# Reading a minibinder interface, step by step

The starting design was a 68-residue minibinder with an extended N-terminal loop followed by two helices. Its target was an archaeal ribosomal protein S18-alanine N-acetyltransferase.

Target sequence: MHKVVQNSFENAFYSGKGSMVLLREFIIGDIGRVYEIESRSFKDPYHPVFLLNLYETYPRTFLVALENEMVVGYVISRTINAAGHIIAIAVDPIKRRREIGKTLMVETMKRLRGCGVNNIWLEVRKSNIDAIEFYRKLGFVKGGIVRGYYSDSEDAIILRRLI

Starting binder: DFSAKPKMSNKEHINIVKRYIKKVEDELKDSDIDDDDREELKKELKELKELLKEYEKKLKEEEAKKKQ

Predicted structure:
Amino acid sequence: MHKVVQNSFENAFYSGKGSMVLLREFIIGDIGRVYEIESRSFKDPYHPVFLLNLYETYPRTFLVALENEMVVGYVISRTINAAGHIIAIAVDPIKRRREIGKTLMVETMKRLRGCGVNNIWLEVRKSNIDAIEFYRKLGFVKGGIVRGYYSDSEDAIILRRLI
Amino acid sequence: DFSAKPKMSNKEHINIVKRYIKKVEDELKDSDIDDDDREELKKELKELKELLKEYEKKLKEEEAKKKQ
């Protein structure tokens, strides 16, 4: 993590409260903030080495959201045989607003569509009612259940959407 | 909380950590790195080797349960 990689471009938008939120590709200097958000957001956070591996594998669809030059959220996605997969998305709990999560999802869907993807899917904890509702409002529908999917044996709901 | 996170197997974790260990070991062979960078790489290598041992232990436990 001692090298700087310049693989980014930027888009800007407002969060709905007048704050400017900037989207760009992840760079290695973001790793500390992304891991902090990851650790606050998931029961089973990726160790930083695995976040770095995801960046090296899927750099164009590893995006960060910045507010006042601070990373406040991220999304990681990939393509598999003309389908898109959302690997992870999180917004800093202190900055948790639906607009930031929505904007990250909209941009990652645009990039996946640009790669030839016509549908996307994701896994979400069965107990995470708020996330399921968030995805439902974005047009996702239930596509299945995977029993015992998570490390604590919780089931995953599979959600899908055409794009 | 928008959790969409696939499970990564113990074997996948081990393979990734081994690749990063090799990358760091190869960087340490470069005689042109300065002393501060060399010490940081040695620290990273130690941490990666500890992480590898953790996942190797998890894999052994997983395989022992499957033999029951």

The binder's loop ran across the target, placing F2 among hydrophobic side chains and K5 beside the target's acidic E38. The two helices rested on a target patch formed by H47, V49, F50, N53 and E56.

Every structure here was computed, and every statement about binding is a prediction from those models, not a measurement. At each step, a script mutated the best binder so far, called the reference, and the variant was compared with it.

## Step 1: Y20Q

Y20, in the binder's first helix, lay against target residues V49, N53 and E56 and hydrogen-bonded to N53's backbone and to E56. Changing it to glutamine was predicted to weaken binding.

The variant could not be placed reliably on the target. Glutamine can form hydrogen bonds, but probably lacked the reach and broad packing surface of tyrosine.

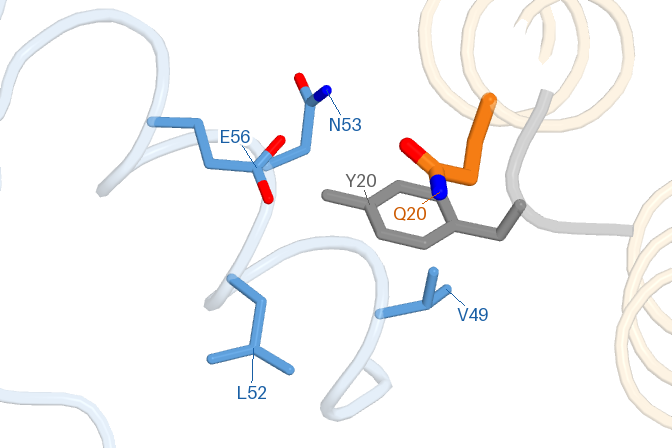
Y20Q, with the old side chain in gray, the new one in orange, and target residues V49, L52, N53 and E56 in blue. The close-ups each come from a single predicted structure, whose polar contacts are dashed; some don't hold up in repeat predictions, and the text doesn't count them.

## Step 2: S3N, Y20K and E27K

The binder's S3 touched target F42, Y20 sat on the target's N53 and E56, and E27 in the first helix had no lasting contact. Replacing them with asparagine and two lysines gave a predicted loss.

No dependable pose emerged. Losing the tyrosine ring may have contributed, as in step 1, but the three effects could not be separated.

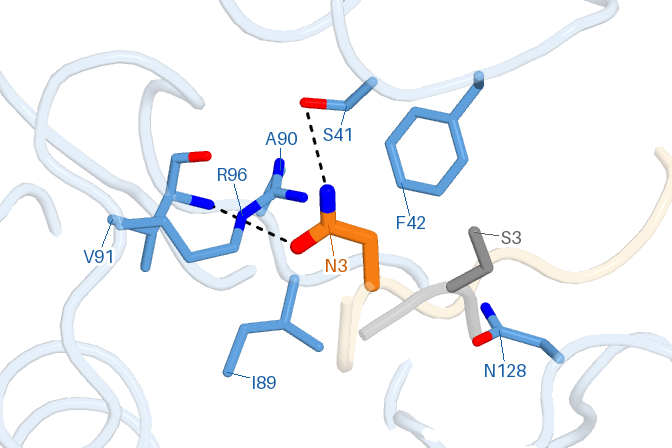
S3N, shown with target residues including F42, I89, A90 and V91.

## Step 3: I16Q

I16, on the binder's first helix, nestled against the target's F50 and N53. Glutamine in its place was predicted to diminish binding sharply.

The modelled placement was uncertain. A plausible reason for the loss is that a polar amide makes a poor cover for F50's hydrophobic ring.

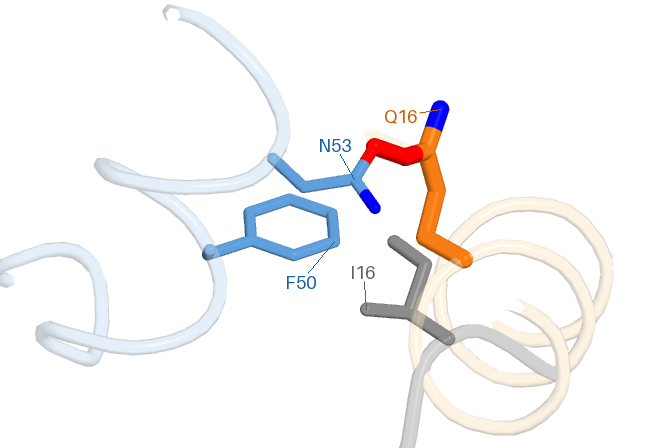
I16Q beside target residues F50 and N53.

## Step 4: I16S

The same isoleucine, next to target F50 and N53, was changed to the much smaller serine. The result was a large predicted loss.

This variant also lacked a trustworthy pose. With both a long and a short polar residue faring badly, hydrophobic bulk seemed to be what position 16 supplied.

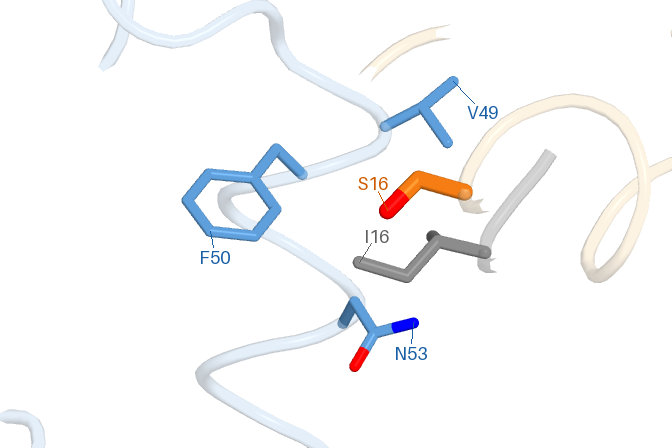
I16S with target residues V49, F50 and N53.

## Step 5: A4F

In the binder's loop, A4 touched target L122 and shared a backbone hydrogen bond with target A88. Enlarging it to phenylalanine left predicted binding about the same, and the mutation was not kept.

The ring met the target's I86, I89, L122, E123 and Y135, and the backbone bond moved to I89. Binder residues S3, K5 and P6 picked up contacts with target A90, A88 and Y149, respectively. There was apparently room for a ring, but the contacts do not explain why the extra packing brought no benefit.

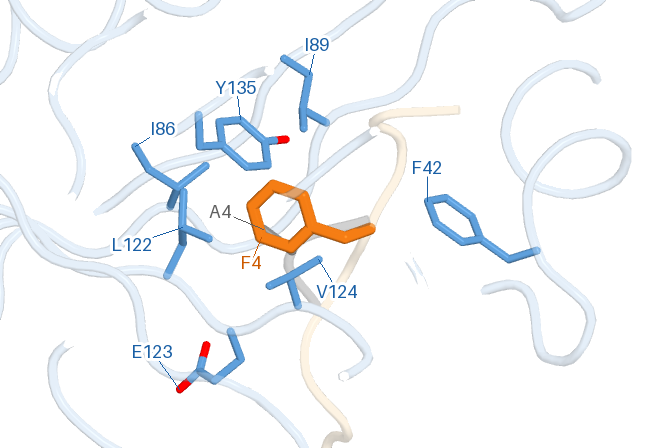
A4F among target residues including I86, I89, L122, E123 and Y135.

## Step 6: M8T, L48M and L51R

M8 in the binder's loop only grazed target Y46 and F50, while L48 and L51 in the second helix leaned on target V49 and H47, respectively. Substituting threonine, methionine and arginine was predicted to weaken binding greatly.

No clear bound arrangement was found. A new charge and reshaped side chains may have disturbed this largely hydrophobic contact, though no single mutation could be blamed.

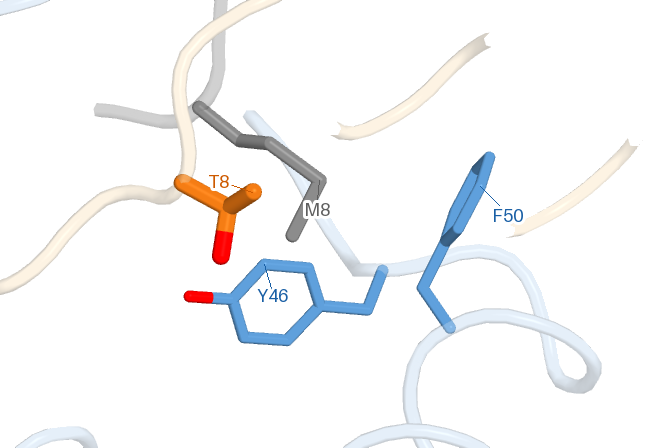
M8T near target Y46 and F50, with the variant laid onto the earlier design's pose.

## Step 7: A4L, Y20T and K23H

The binder's A4 lay by target A88 and L122, Y20 covered part of the target helix, and K23 formed a salt bridge with target E56. A steep predicted loss followed their change to leucine, threonine and histidine.

The pose was too uncertain to read. Threonine is short and histidine mostly uncharged, so E56 may have lost its partners, although a role for A4L could not be excluded.

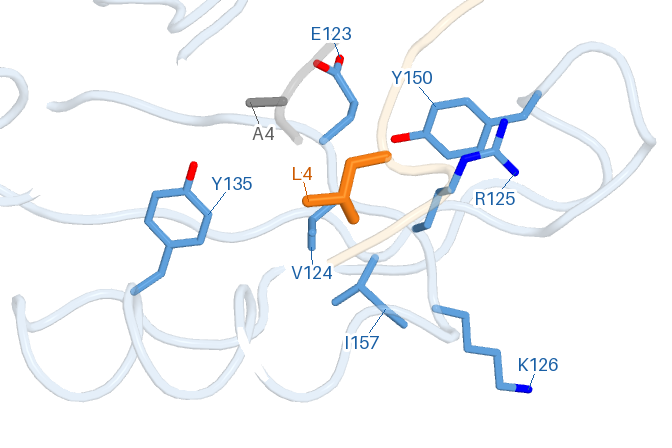
A4L, overlaid on the earlier design's pose, with target residues including E123, V124 and Y135.

## Step 8: R19K, L41Y and L51F

R19 in the binder's first helix hydrogen-bonded to target N53. In the second, L41 had no regular target partner and L51 touched target H47. Lysine, tyrosine and phenylalanine at these positions were predicted to diminish binding.

With no reliable pose, the cause stayed open. The bulkier rings might have upset the packing of the helices, or the shorter lysine might have missed N53.

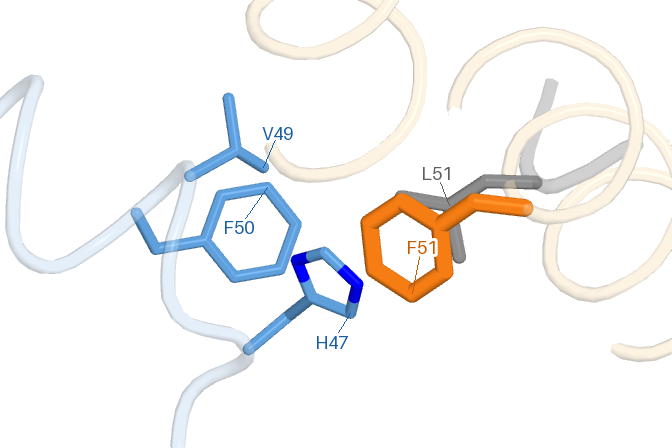
L51F beside target residues H47, V49 and F50.

## Step 9: Y20M

Methionine replaced the binder tyrosine that spanned target V49, N53 and E56. This was predicted to weaken binding severely.

The model offered no convincing placement. Since neither polar glutamine nor hydrophobic methionine could stand in, the site probably favored tyrosine's combination of a rigid ring and a hydrogen-bonding tip.

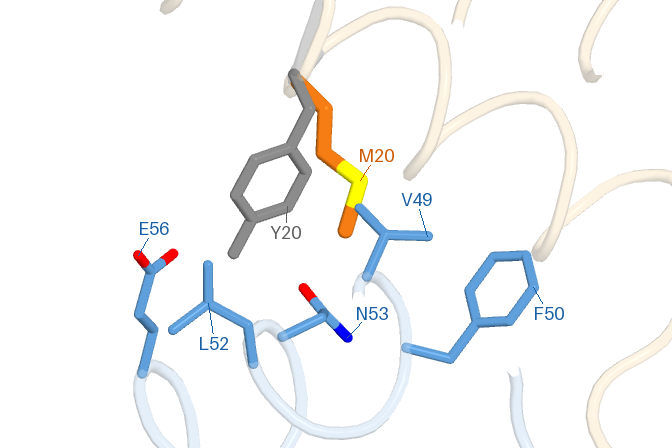
Y20M, superimposed on the earlier design's pose, with target V49, F50, L52, N53 and E56.

## Step 10: S3F, H13Y and Y55M

The binder's S3 adjoined target F42, while H13 and Y55, one from each helix, pressed on target F50. Swapping in phenylalanine, tyrosine and methionine produced a large predicted loss.

The variant's position was unresolved. Crowding in the loop and a poorer fit around F50 were both possible causes.

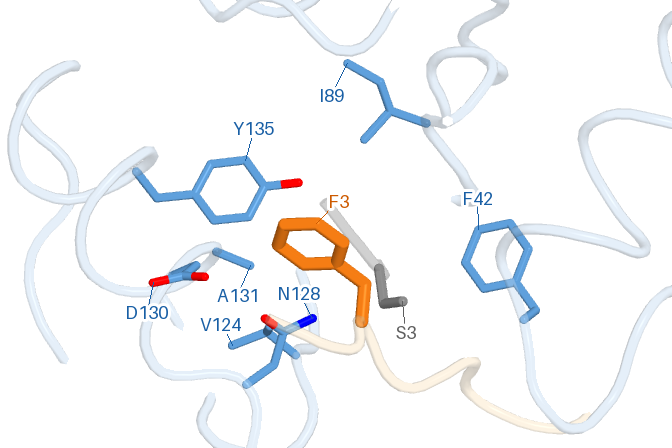
S3F, laid onto the earlier design's pose, with target residues including F42, I89 and Y135.

## Step 11: P6M, E44R and E47D

P6 in the binder's loop rested on target H85 and I87, and its backbone hydrogen-bonded to target Y46. E44 and E47, in the binder's second helix, made no persistent target contact. Changing them to methionine, arginine and aspartate was predicted to boost binding greatly, and this variant became the reference.

M6 kept proline's contacts and added a backbone-to-backbone hydrogen bond with I87. Binder residues A4, K5 and M8 gained packing against target Y135, A88 and F50, respectively, while R19 lost its bond to target N53. R44 and D47 still had no steady target partners.

Proline has no backbone NH to donate, so replacing it plausibly let the loop pair with the target strand. The helix mutations came along with it, however, and may also have contributed.

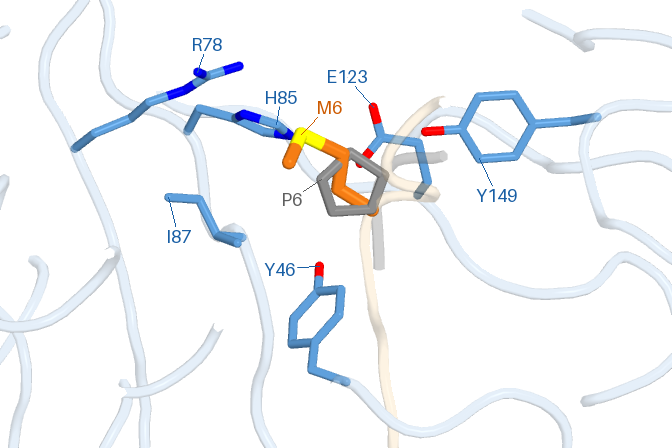
P6M with target residues including Y46, H85 and I87.

## Step 12: M6H

The binder's new M6, packed against target H85 and I87 and bonded through its backbone to Y46 and I87, was changed to histidine. This was predicted to strengthen binding, and the variant, still carrying R44 and D47, became the reference.

H6 preserved those contacts and added hydrogen bonds to target E123 and Y149, although binder K5 no longer touched target A88. Histidine's ring nitrogens likely satisfied polar groups that methionine could not.

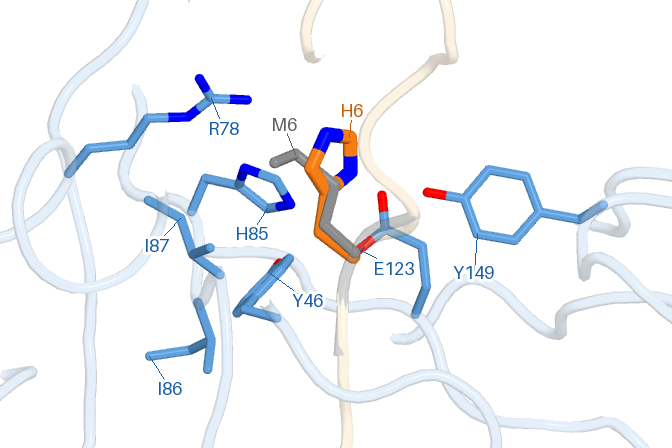
M6H among target residues including H85, I87, E123 and Y149.

## Step 13: D1W, K5L and Y20H

In this reference, the binder's D1 formed a salt bridge with target R96 and a backbone bond with A131. Binder K5 paired with target E38, lay against F42 and Y46, and hydrogen-bonded to D44's backbone, while Y20 covered target V49, L52, N53 and E56. Introducing tryptophan, leucine and histidine brought a heavy predicted loss.

No credible pose remained. Removing complementary charges while shortening the aromatic side chain could account for this, in unknown proportions.

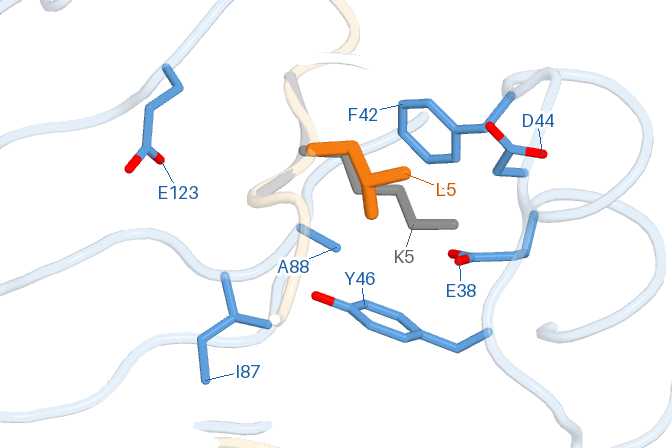
K5L with target residues including E38, F42, D44 and Y46.

## Step 14: K7A

K7 in the binder's loop lay along target Y149 and Y150, with a hydrogen bond from its backbone to Y149. Trimming it to alanine was predicted to diminish binding.

A7 retained those contacts, but the neighboring H6 lost its hydrogen bond to target E123. The lysine may therefore have helped indirectly, by holding the loop in position.

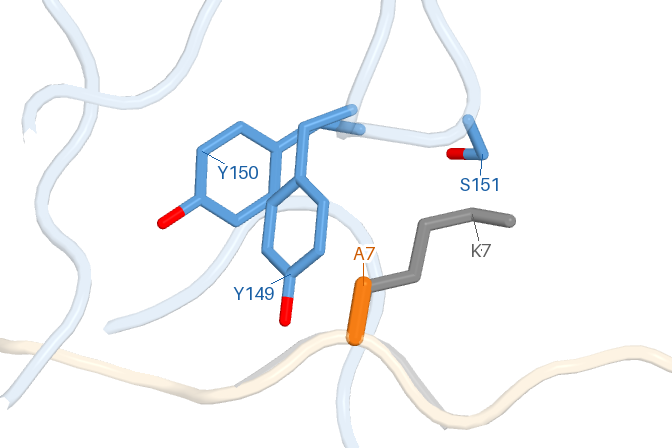
K7A beside target residues Y149, Y150 and S151.

## Step 15: F2L, A4M and K5S

The binder's F2 was tucked among target V91, R96, G101 and F134. A4 touched target Y135 and bonded to I89's backbone, and K5 held its salt bridge to target E38. Leucine, methionine and serine here were predicted to weaken binding drastically.

L2 touched only R96, and S5 only target F42. M4 packed more widely, against target I89, A131, F134 and Y135, but binder D1 lost its bond to A131 and Y20 its packing on target E56. The losses at positions 2 and 5 probably outweighed anything methionine added, though none of these mutations was tested alone.

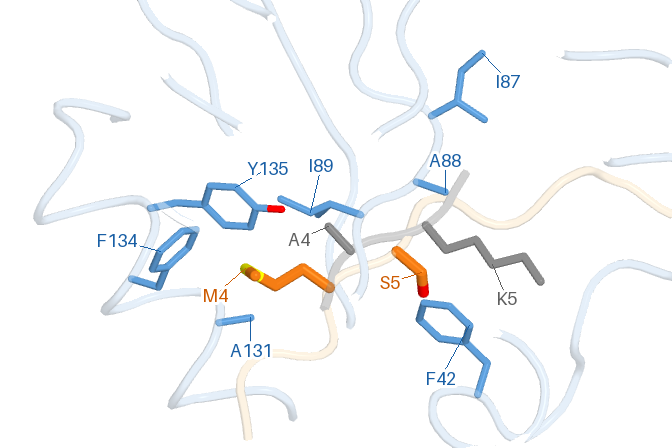
A4M and K5S with target residues including F42, I89, F134 and Y135.

## Step 16: K5R

Arginine replaced the binder lysine that reached past target F42 and Y46 to E38 and D44. Predicted binding was essentially unchanged, so the reference kept K5.

R5 maintained those interactions and added packing on target A88, but lacked lysine's backbone bond to target E123. Binder D1 gained a backbone hydrogen bond to target N128. Either long, positive side chain seemed to suit the site.

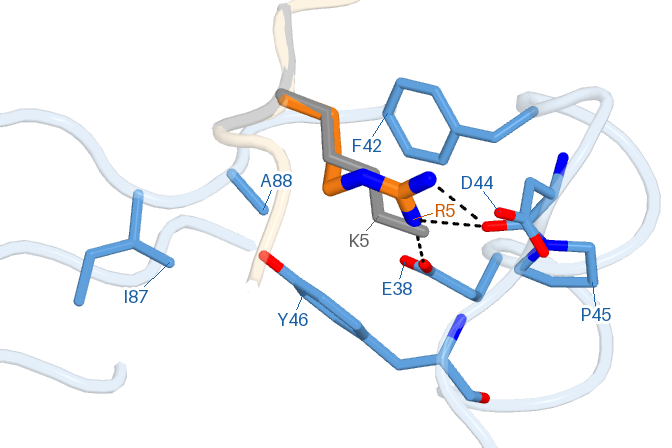
K5R with target residues including E38, F42, D44, Y46 and A88.

## Step 17: D1Q, K5I and Y20N

The binder's D1 and K5 were paired with target R96 and E38, and Y20 was bonded to target N53 and E56. Their replacement by glutamine, isoleucine and asparagine led to a large predicted loss.

The complex could not be modelled with confidence. As in step 13, the charges and the tyrosine disappeared together, which likely loosened both the loop and the helix.

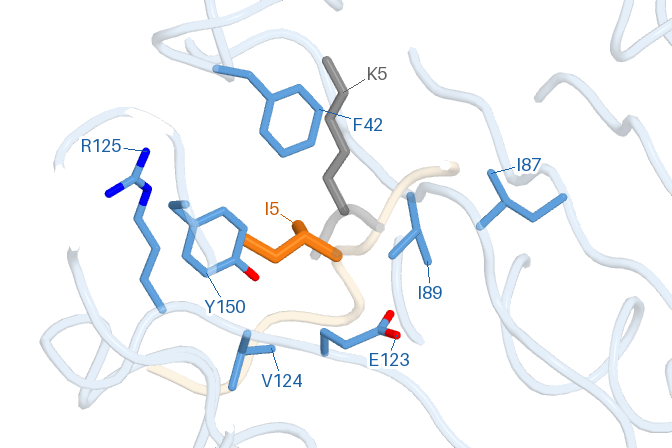
K5I, overlaid on the earlier design's pose, with target residues including F42, I87, E123 and Y150.

## The final design

The best design was the one from step 12, which differed from the start by P6H, E44R and E47D. It had a confidently modelled interface and a large predicted gain in binding over the starting binder.

Final binder: DFSAKHKMSNKEHINIVKRYIKKVEDELKDSDIDDDDREELKKRLKDLKELLKEYEKKLKEEEAKKKQ

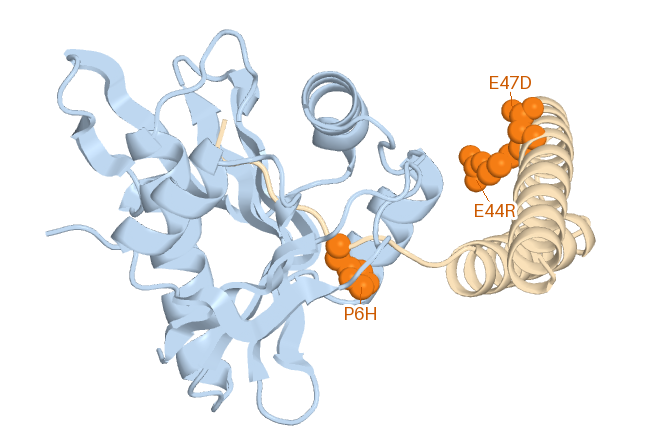
The whole final complex, with the target in pale blue, the binder in pale orange, and the side chains that differ from the start as orange spheres.

## What this target wants from a binder

The predictions favor an extended loop whose backbone pairs with the target's strands. At binder position 6, histidine did best of the residues tried, probably because it offers both a backbone NH for target I87 and a polar ring for E123 and Y149. Position 5 suits lysine or arginine facing target E38, and lysine is preferred to alanine at 7. Phenylalanine at 2 and aspartate at 1 look worth keeping, though they were changed only in combinations. Alanine suffices at 4.

On the helices, the predictions favor a hydrophobic isoleucine at 16 against target F50, and tyrosine at 20 across target V49, N53 and E56. More tentatively, they support keeping the binder's H13, L48, L51 and Y55 around that patch, with K23 next to target E56.

The changes to avoid are polar residues at 16, replacements for Y20, and combinations that strip the loop's charges or rebuild the packing around target F50.